# Reshaping a nanobody against a polymerase beta-like domain

The surface this nanobody covers, on the beta-like region of a bacterial DNA polymerase, combines a helix bearing tyrosine, glutamine and methionine, a cluster of acidic residues, and a hydrophobic strand leading toward an asparagine-bearing loop. Every complex here is a computer model, and every outcome is a prediction drawn from those models rather than a measurement.

Target: MAEIAASIRNSVDLFLAAVKTSYPLTAAYLYGSYAKGTATPWSDIDLALILRTFLHDPYEDQVSLMRLAARIDDRIEPLPFTEDTFTPNNPLVYEIQRYGIPWHDESLASDKPRKISHV

Starting nanobody: QVQLVESGGGLVQAGDSLRLSCAASGRTDSSLASGWFRQALGKEREFVAVISWSGGRTYYTDSVKGRFTISRDNAKNTVYLQMNSLKPEDTAVYYCARGLLLLRRRKPPSLIPFYWGQGTQVTVSS

Here is the predicted structure of the unmutated complex.
Amino acid sequence: MAEIAASIRNSVDLFLAAVKTSYPLTAAYLYGSYAKGTATPWSDIDLALILRTFLHDPYEDQVSLMRLAARIDDRIEPLPFTEDTFTPNNPLVYEIQRYGIPWHDESLASDKPRKISHV
Amino acid sequence: QVQLVESGGGLVQAGDSLRLSCAASGRTDSSLASGWFRQALGKEREFVAVISWSGGRTYYTDSVKGRFTISRDNAKNTVYLQMNSLKPEDTAVYYCARGLLLLRRRKPPSLIPFYWGQGTQVTVSS
């Protein structure tokens, strides 16, 4: 499994926290070079964001997410999906589902990083 | 659901032109971009061109810039690929796709396909 540097993890966590304030985020996946362990300092941080629904449309939401990412860490390349568009008949989605790393939005604290059931 | 049907492929000589068409039927999302991919024998499918849903933005892979033009006719719900100055290396099955216009800060734009057509063969002999 690829090891992710703490600074990268912090940037992703800050970004996902910001996304959650405006977007109905249900899941996120790290993919690309960071997920494969082949990243360099210049590599993009590729994140698939699974939304319950697009707020406006896929294009406008992508643009807004890219602007948000740029304020935090401009290496972050967000790509929004919904469950309807996150299907394996798309070659990129097939790759993400097979080789991507599910990202947890919990704190970097060493406490039990488990999914918490709630209403 | 969207159905995409390509037409216009065929066998031509190097230097010739062809125009591919992609007619869409069924319910269409006005926010989706349209584009073309191609797959040469024994190779992976590769991006060729994309046009935004409004028609205001177009992007091309480097090997076709200046030779290929993507366009759309919204009244006919049809996307075109005009291919000029064809080369043998353009030989491939060409697939129409509709999906998300992929924007990247330090890489060329591309298309994330949600829907695919069946493909049309283009063969360019030397």
């Amino acid at each position: 499994m690829a090891e992710i540097a703490a600074s990268i993890r912090n940037s992703v966590d800050l970004f996902l926290a910001a996304v959650k304030t405006s977007y109905p985020l249900t899941a996120a996946y790290l993919y690309g070079s960071y997920a494969k362990g082949t990243a360099t300092p210049w590599s993009d941080i590729d994140l698939a964001l699974i939304l319950r629904t697009f707020l406006h449309d896929p294009y406008e939401d992508q643009v807004s997410l890219m602007r948000l990412a740029a304020r935090i860490d401009d290496r972050i390349e967000p790509l929004p999906f919904t469950e309807d568009t996150f299907t394996p008949n798309n070659p990129l989605v097939y790759e993400i589902q097979r080789y991507g790393i599910p990202w947890h939005d919990e704190s970097l604290a060493s406490d039990k990083p488990r999914k918490i059931s709630h209403v | 659901q969207v159905q995409l049907v390509e037409s216009g492929g065929g066998l031509v000589q190097a230097g010739d032109s062809l125009r591919l068409s992609c007619a869409a039927s069924g319910r269409t999302d006005s926010s989706l971009a349209s584009g073309w991919f191609r797959q040469a024998l024994g190779k992976e499918r590769e991006f060729v061109a994309v046009i935004s849903w409004s028609g205001g933005r177009t992007y091309y892979t480097d090997s076709v810039k200046g030779r290929f033009t993507i366009s759309r006719d919204n009244a006919k719900n049809t996307v075109y690929l005009q291919m000029n100055s064809l080369k043998p290396e353009d030989t491939a099955v060409y697939y129409c796709a509709r999906g998300l216009l992929l924007l990247r800060r330090r890489k060329p734009p591309s298309l994330i396909p949600f829907y695919w057509g069946q493909g049309t063969q283009v063969t360019v002999s030397s």

Residues are numbered sequentially along each chain, not by an antibody scheme. Mutations are always in the binder, and each variant is compared with the running best, initially the starting nanobody.

## 1. L100Y

Q: What happens when CDR3's Leu100, which rests against target Pro58, Gln62 and Pro80, becomes tyrosine?

A: The predicted effect is neutral, so leucine stays. Tyr100 keeps Pro58 and trades the other partners for target Phe54. One bulky side chain seems able to stand in for another.

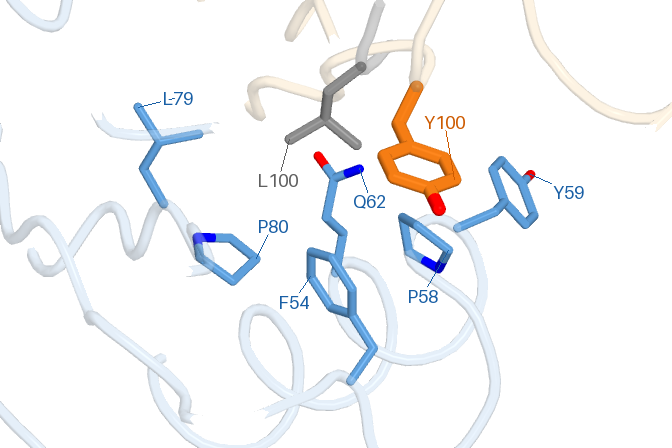
L100Y near target Phe54, Pro58, Gln62 and Pro80, with the old side chain gray, the new one orange and target residues blue. In every panel, a dashed line is a polar contact in that particular model; the discussion ignores those that don't recur across predictions.

## 2. L100S

Q: And if the same leucine shrinks to serine?

A: Here the predicted effect is negative, and the variant is dropped. The model finds no reliable placement for the binder. Serine probably lacks the nonpolar bulk that both leucine and tyrosine offer.

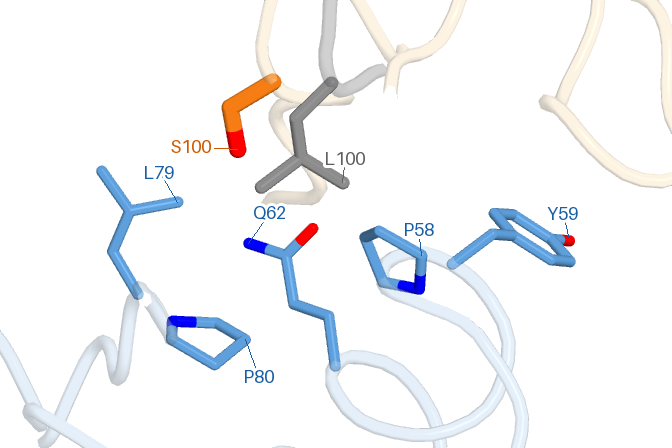
L100S beside target Pro58, Gln62 and Pro80.

## 3. L101T+R106I

Q: In CDR3, Leu101 touches target Tyr59 and bonds to Gln62 through its backbone, while Arg106 pairs with target Asp44 and bonds to Trp42's backbone. What does replacing both do?

A: The pair has a negative predicted effect and is set aside. The binding geometry becomes uncertain. Reduced hydrophobic surface or the missing positive charge could be responsible, but the two cannot be separated.

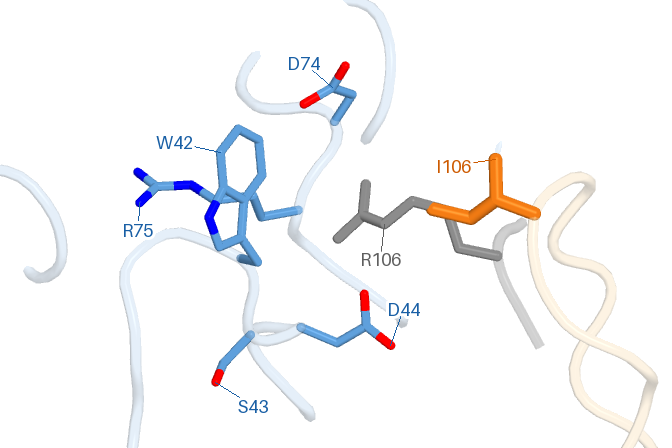
R106I with target Trp42, Asp44 and Asp74.

## 4. S31I+R57K

Q: CDR1's Ser31 grazes target Asp57, Pro58 and Tyr59, and CDR2's Arg57 hydrogen-bonds to that tyrosine. How do isoleucine and lysine fare in their places?

A: The predicted effect is about nil, and neither is kept. This complex cannot be modeled with confidence, so the tie is weak evidence that either mutation is tolerated.

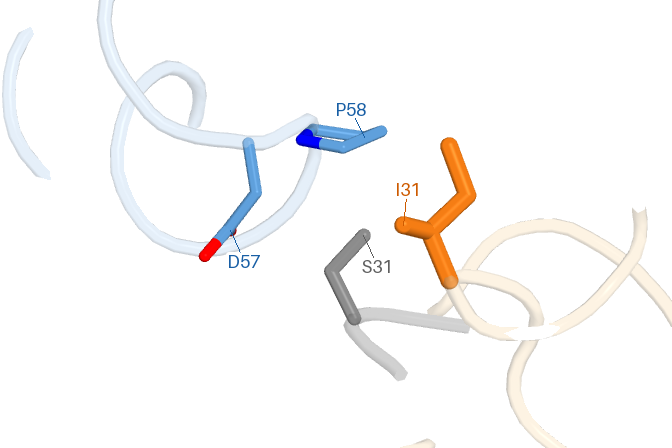
S31I next to target Asp57 and Pro58.

## 5. I112S

Q: CDR3's Ile112 lies against target Leu79 and Phe81. What follows from making it serine?

A: The predicted effect is strongly positive, and this becomes the running best. Ser112 hydrogen-bonds to target Asn90 through both side chain and backbone. The binder shifts: its Leu100 leaves target Pro58 for Phe81, and its Phe114 gains Asn89 and Asn90. A small polar residue likely lets the loop settle against Asn90.

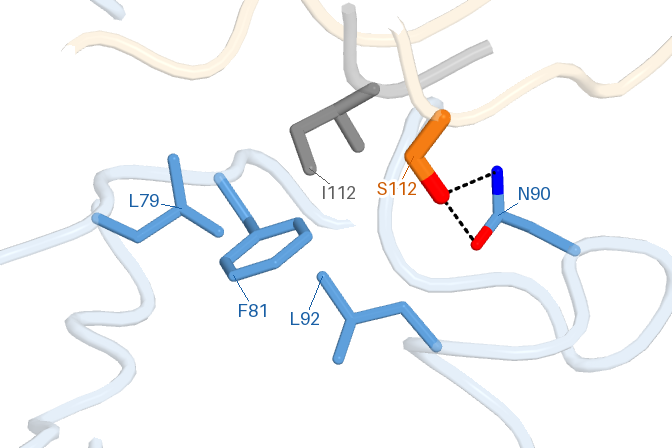
I112S among target Leu79, Phe81, Asn90 and Leu92.

## 6. R105I

Q: CDR3's Arg105 forms a salt bridge with target Glu77 and bonds to the backbones of Met66, Asp74 and Ile76. Can isoleucine take its place?

A: The predicted effect is negative, so arginine remains. Ile105 touches Met66 and Glu77 and retains a backbone bond to the latter. With no charge or side-chain hydrogen-bond donors, however, it cannot reproduce arginine's network, which probably explains the loss.

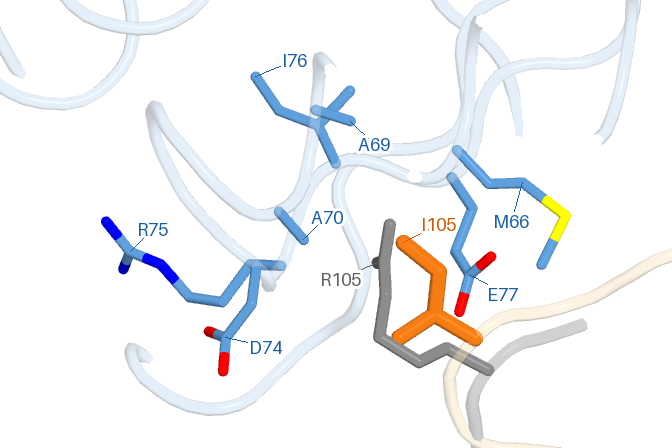
R105I with target Met66, Asp74, Ile76 and Glu77.

## 7. S31N+Y115S

Q: Binder Ser31 now touches target Phe54, while CDR3's Tyr115 only brushes Asn89. What do asparagine and serine do here?

A: Their predicted effect is neutral, and the running best stands. Asn31 adds contact with target Pro58, and Ser115 has no lasting partner. Both changes seem too peripheral to matter much.

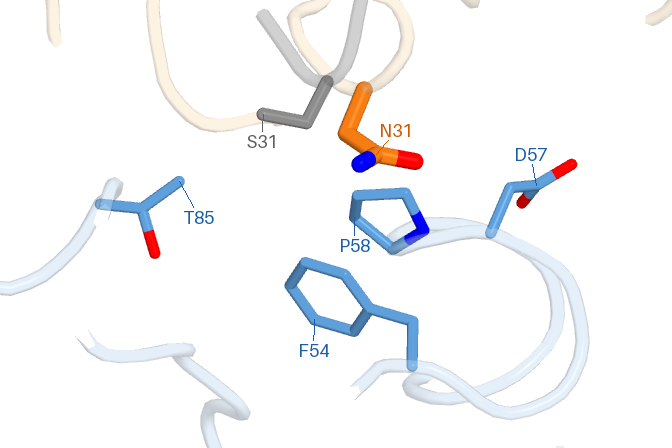
S31N near target Phe54, Asp57 and Pro58.

## 8. S31R+F114Y

Q: With binder Ser31 against target Phe54, and Phe114 against Thr85, Asn89 and Asn90, what comes of arginine and tyrosine?

A: Together they have a positive predicted effect, and both carry forward. Arg31 bonds to the backbone of target His56 and touches Pro58. Tyr114 preserves the ring's packing and adds a bond to Thr85's backbone. CDR2's Trp53 and Ser54 also gain backbone bonds to target Asp57. These added hydrogen bonds plausibly help, though neither mutation can claim the credit alone.

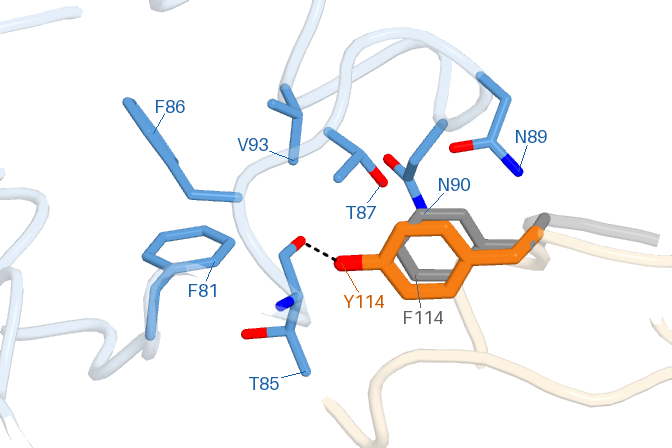
F114Y beside target Thr85, Asn89 and Asn90.

## 9. Y114N+Y115W

Q: Binder Tyr114 bonds to target Thr85 and leans on Asn89 and Asn90, while Tyr115 skims Asn89. What if they become asparagine and tryptophan?

A: The predicted effect is negligible, so both tyrosines stay. Asn114 bonds to target Thr87, Asn89 and Asn90, and Trp115 lies against Asn89. These contacts may offset the losses, which include the Thr85 bond and binder Trp53's bond to target Asp57.

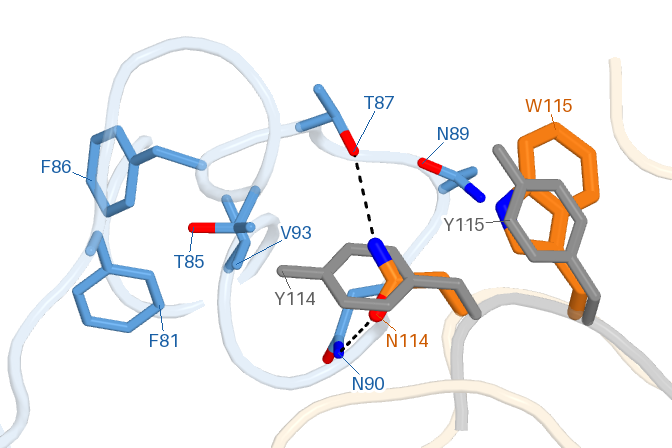
Y114N+Y115W with target Thr85, Thr87, Asn89 and Asn90.

## 10. S112I

Q: Binder Ser112 hydrogen-bonds to target Asn90. What does restoring isoleucine do in the current design?

A: A strongly negative predicted effect rules it out. No dependable arrangement of the complex emerges. The mutations adopted at 31 and 114 apparently cannot make up for losing serine.

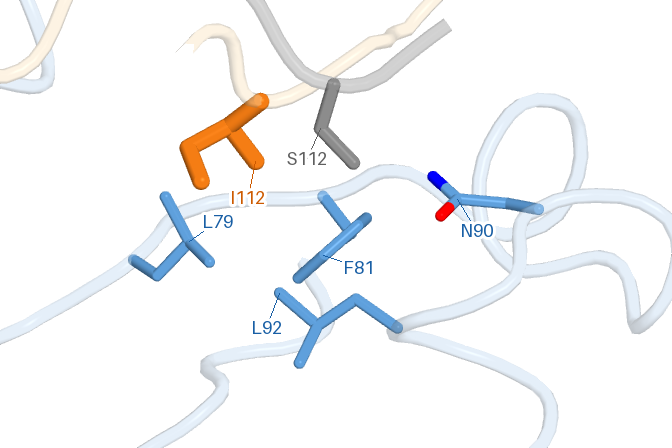
S112I among target Leu79, Phe81, Asn90 and Leu92.

## 11. R31Y+Y114W

Q: Binder Arg31 and Tyr114 bond to the backbones of target His56 and Thr85, respectively. How do tyrosine and tryptophan compare?

A: The predicted effect is negative, and the pair is discarded. Tyr31 contacts target Phe54, Asp57 and Pro58, while Trp114 bonds to Thr87 and Asn89. The bonds to His56 and Thr85 disappear, as do those from binder Trp53 and Ser54 to target Asp57. The new rings may fit this polar network poorly, but which one matters is unresolved.

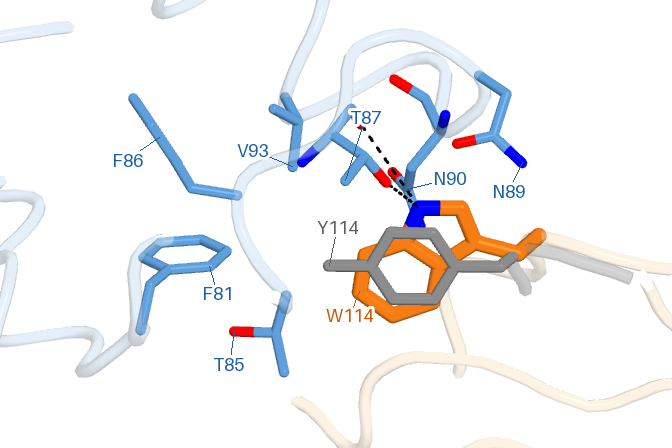
Y114W near target Thr85, Thr87, Asn89 and Asn90.

## 12. S112I+Y114K

Q: Binder Ser112 bonds to target Asn90, and Tyr114 spans Thr85, Asn89 and Asn90. What happens with isoleucine and lysine together?

A: The predicted effect is negative by a wide margin, leaving the running best unchanged. Ile112 touches Asn90 without bonding to it, and Lys114 reaches the backbone of target Asp84 instead. S112I alone causes a large drop, so it could account for this one, and lysine's share is unknown.

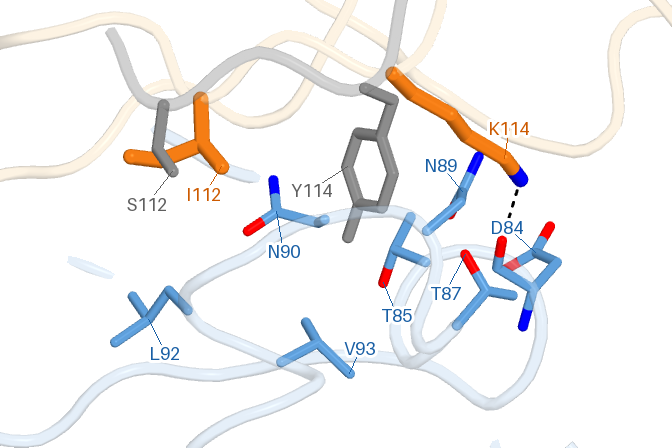
S112I+Y114K with target Asp84, Thr85, Asn89 and Asn90.

## 13. P113A

Q: CDR3's Pro113 bonds to target Asn90 through its backbone. Does alanine change anything?

A: The predicted effect is essentially neutral, and proline is retained. Ala113 makes only glancing contact with target Asn89, Asn90 and Pro91, while binder Arg104 gains a salt bridge to Glu77. Proline's rigidity and its backbone bond appear dispensable.

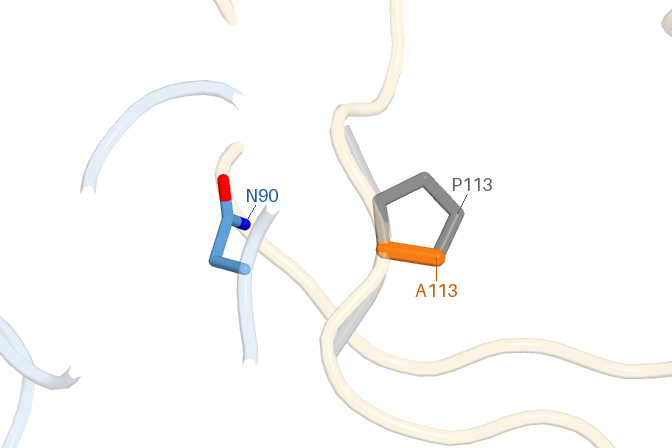
P113A beside target Asn90.

## 14. S112H

Q: How does histidine fare in place of binder Ser112, the hydrogen-bonding partner of target Asn90?

A: Its predicted effect is sharply negative, so serine stays. His112 still bonds to Asn90 and adds packing against target Leu79, Phe81 and Leu92, but its backbone bond is missing. The binder moves, and its Arg31 and Trp53 lose their bonds to target His56 and Asp57. Taken with isoleucine, this suggests that position 112 must be small, and polarity alone is insufficient.

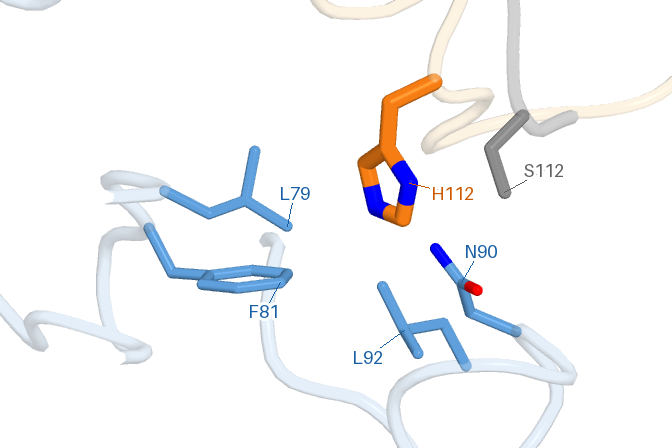
S112H among target Leu79, Phe81, Asn90 and Leu92.

## 15. S52T

Q: CDR2's Ser52 sits just within reach of target Asp57. What does threonine's extra methyl group do?

A: There is no appreciable predicted effect, and the mutation is not adopted. Thr52 meets target Tyr59, while binder Arg57 loses a salt bridge to Glu60 and Leu103 loses contact with Val63. Gains and losses may simply cancel.

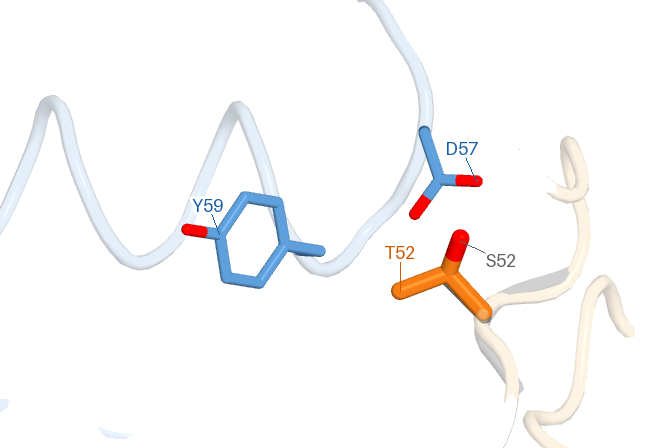
S52T near target Asp57 and Tyr59.

## 16. L101I

Q: Binder Leu101 rests on target Tyr59. What about its isomer, isoleucine?

A: The predicted effect is positive, making this the running best. Ile101 touches the same tyrosine, and some contacts elsewhere vanish, including binder Pro113's bond to target Asn90. The contacts do not explain the gain, although branching nearer the backbone might steady the loop.

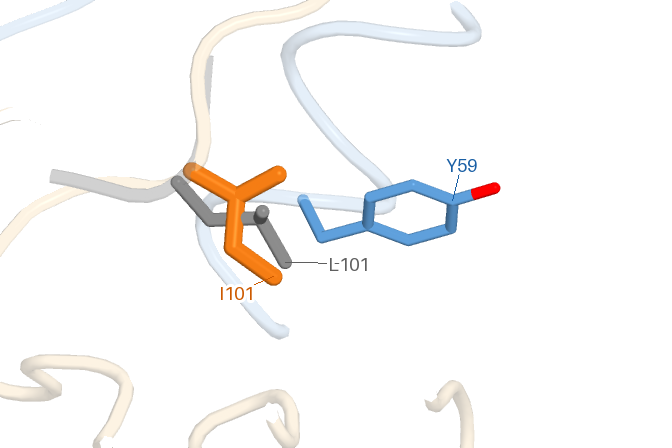
L101I against target Tyr59.

## What this target wants

The best design overall carries S31R+L101I+I112S+F114Y. It is predicted to be far better than the start, with a confidently modeled interface.

Final nanobody: QVQLVESGGGLVQAGDSLRLSCAASGRTDSRLASGWFRQALGKEREFVAVISWSGGRTYYTDSVKGRFTISRDNAKNTVYLQMNSLKPEDTAVYYCARGLILLRRRKPPSLSPYYWGQGTQVTVSS

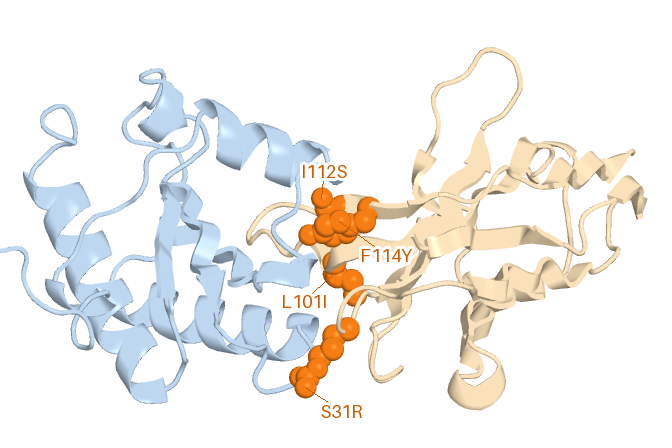
The whole final complex, with the target pale blue, the binder pale orange and side chains that differ from the start as orange spheres.

Above all, the predictions favor a small polar residue at binder position 112, where serine bonds to target Asn90. They also favor arginine at 105, engaging target Glu77 and nearby backbone. Binder Arg104 and Arg106 add salt bridges to the acidic cluster, though neither is tested alone.

Binder positions 100 to 103 supply hydrophobic packing against target Tyr59, Met66, Leu79, Phe81 and Leu92, with bulk favored at 100 and isoleucine preferred over leucine at 101. Binder Arg31 and Tyr114 are favored as a pair that bonds to target backbone, while CDR2 holds target Asp57 and Tyr59. Binder positions 52, 113 and 115 look more forgiving.

The changes to avoid, by these predictions, are isoleucine or histidine at 112, serine at 100, isoleucine at 105, and the combinations L101T+R106I and R31Y+Y114W.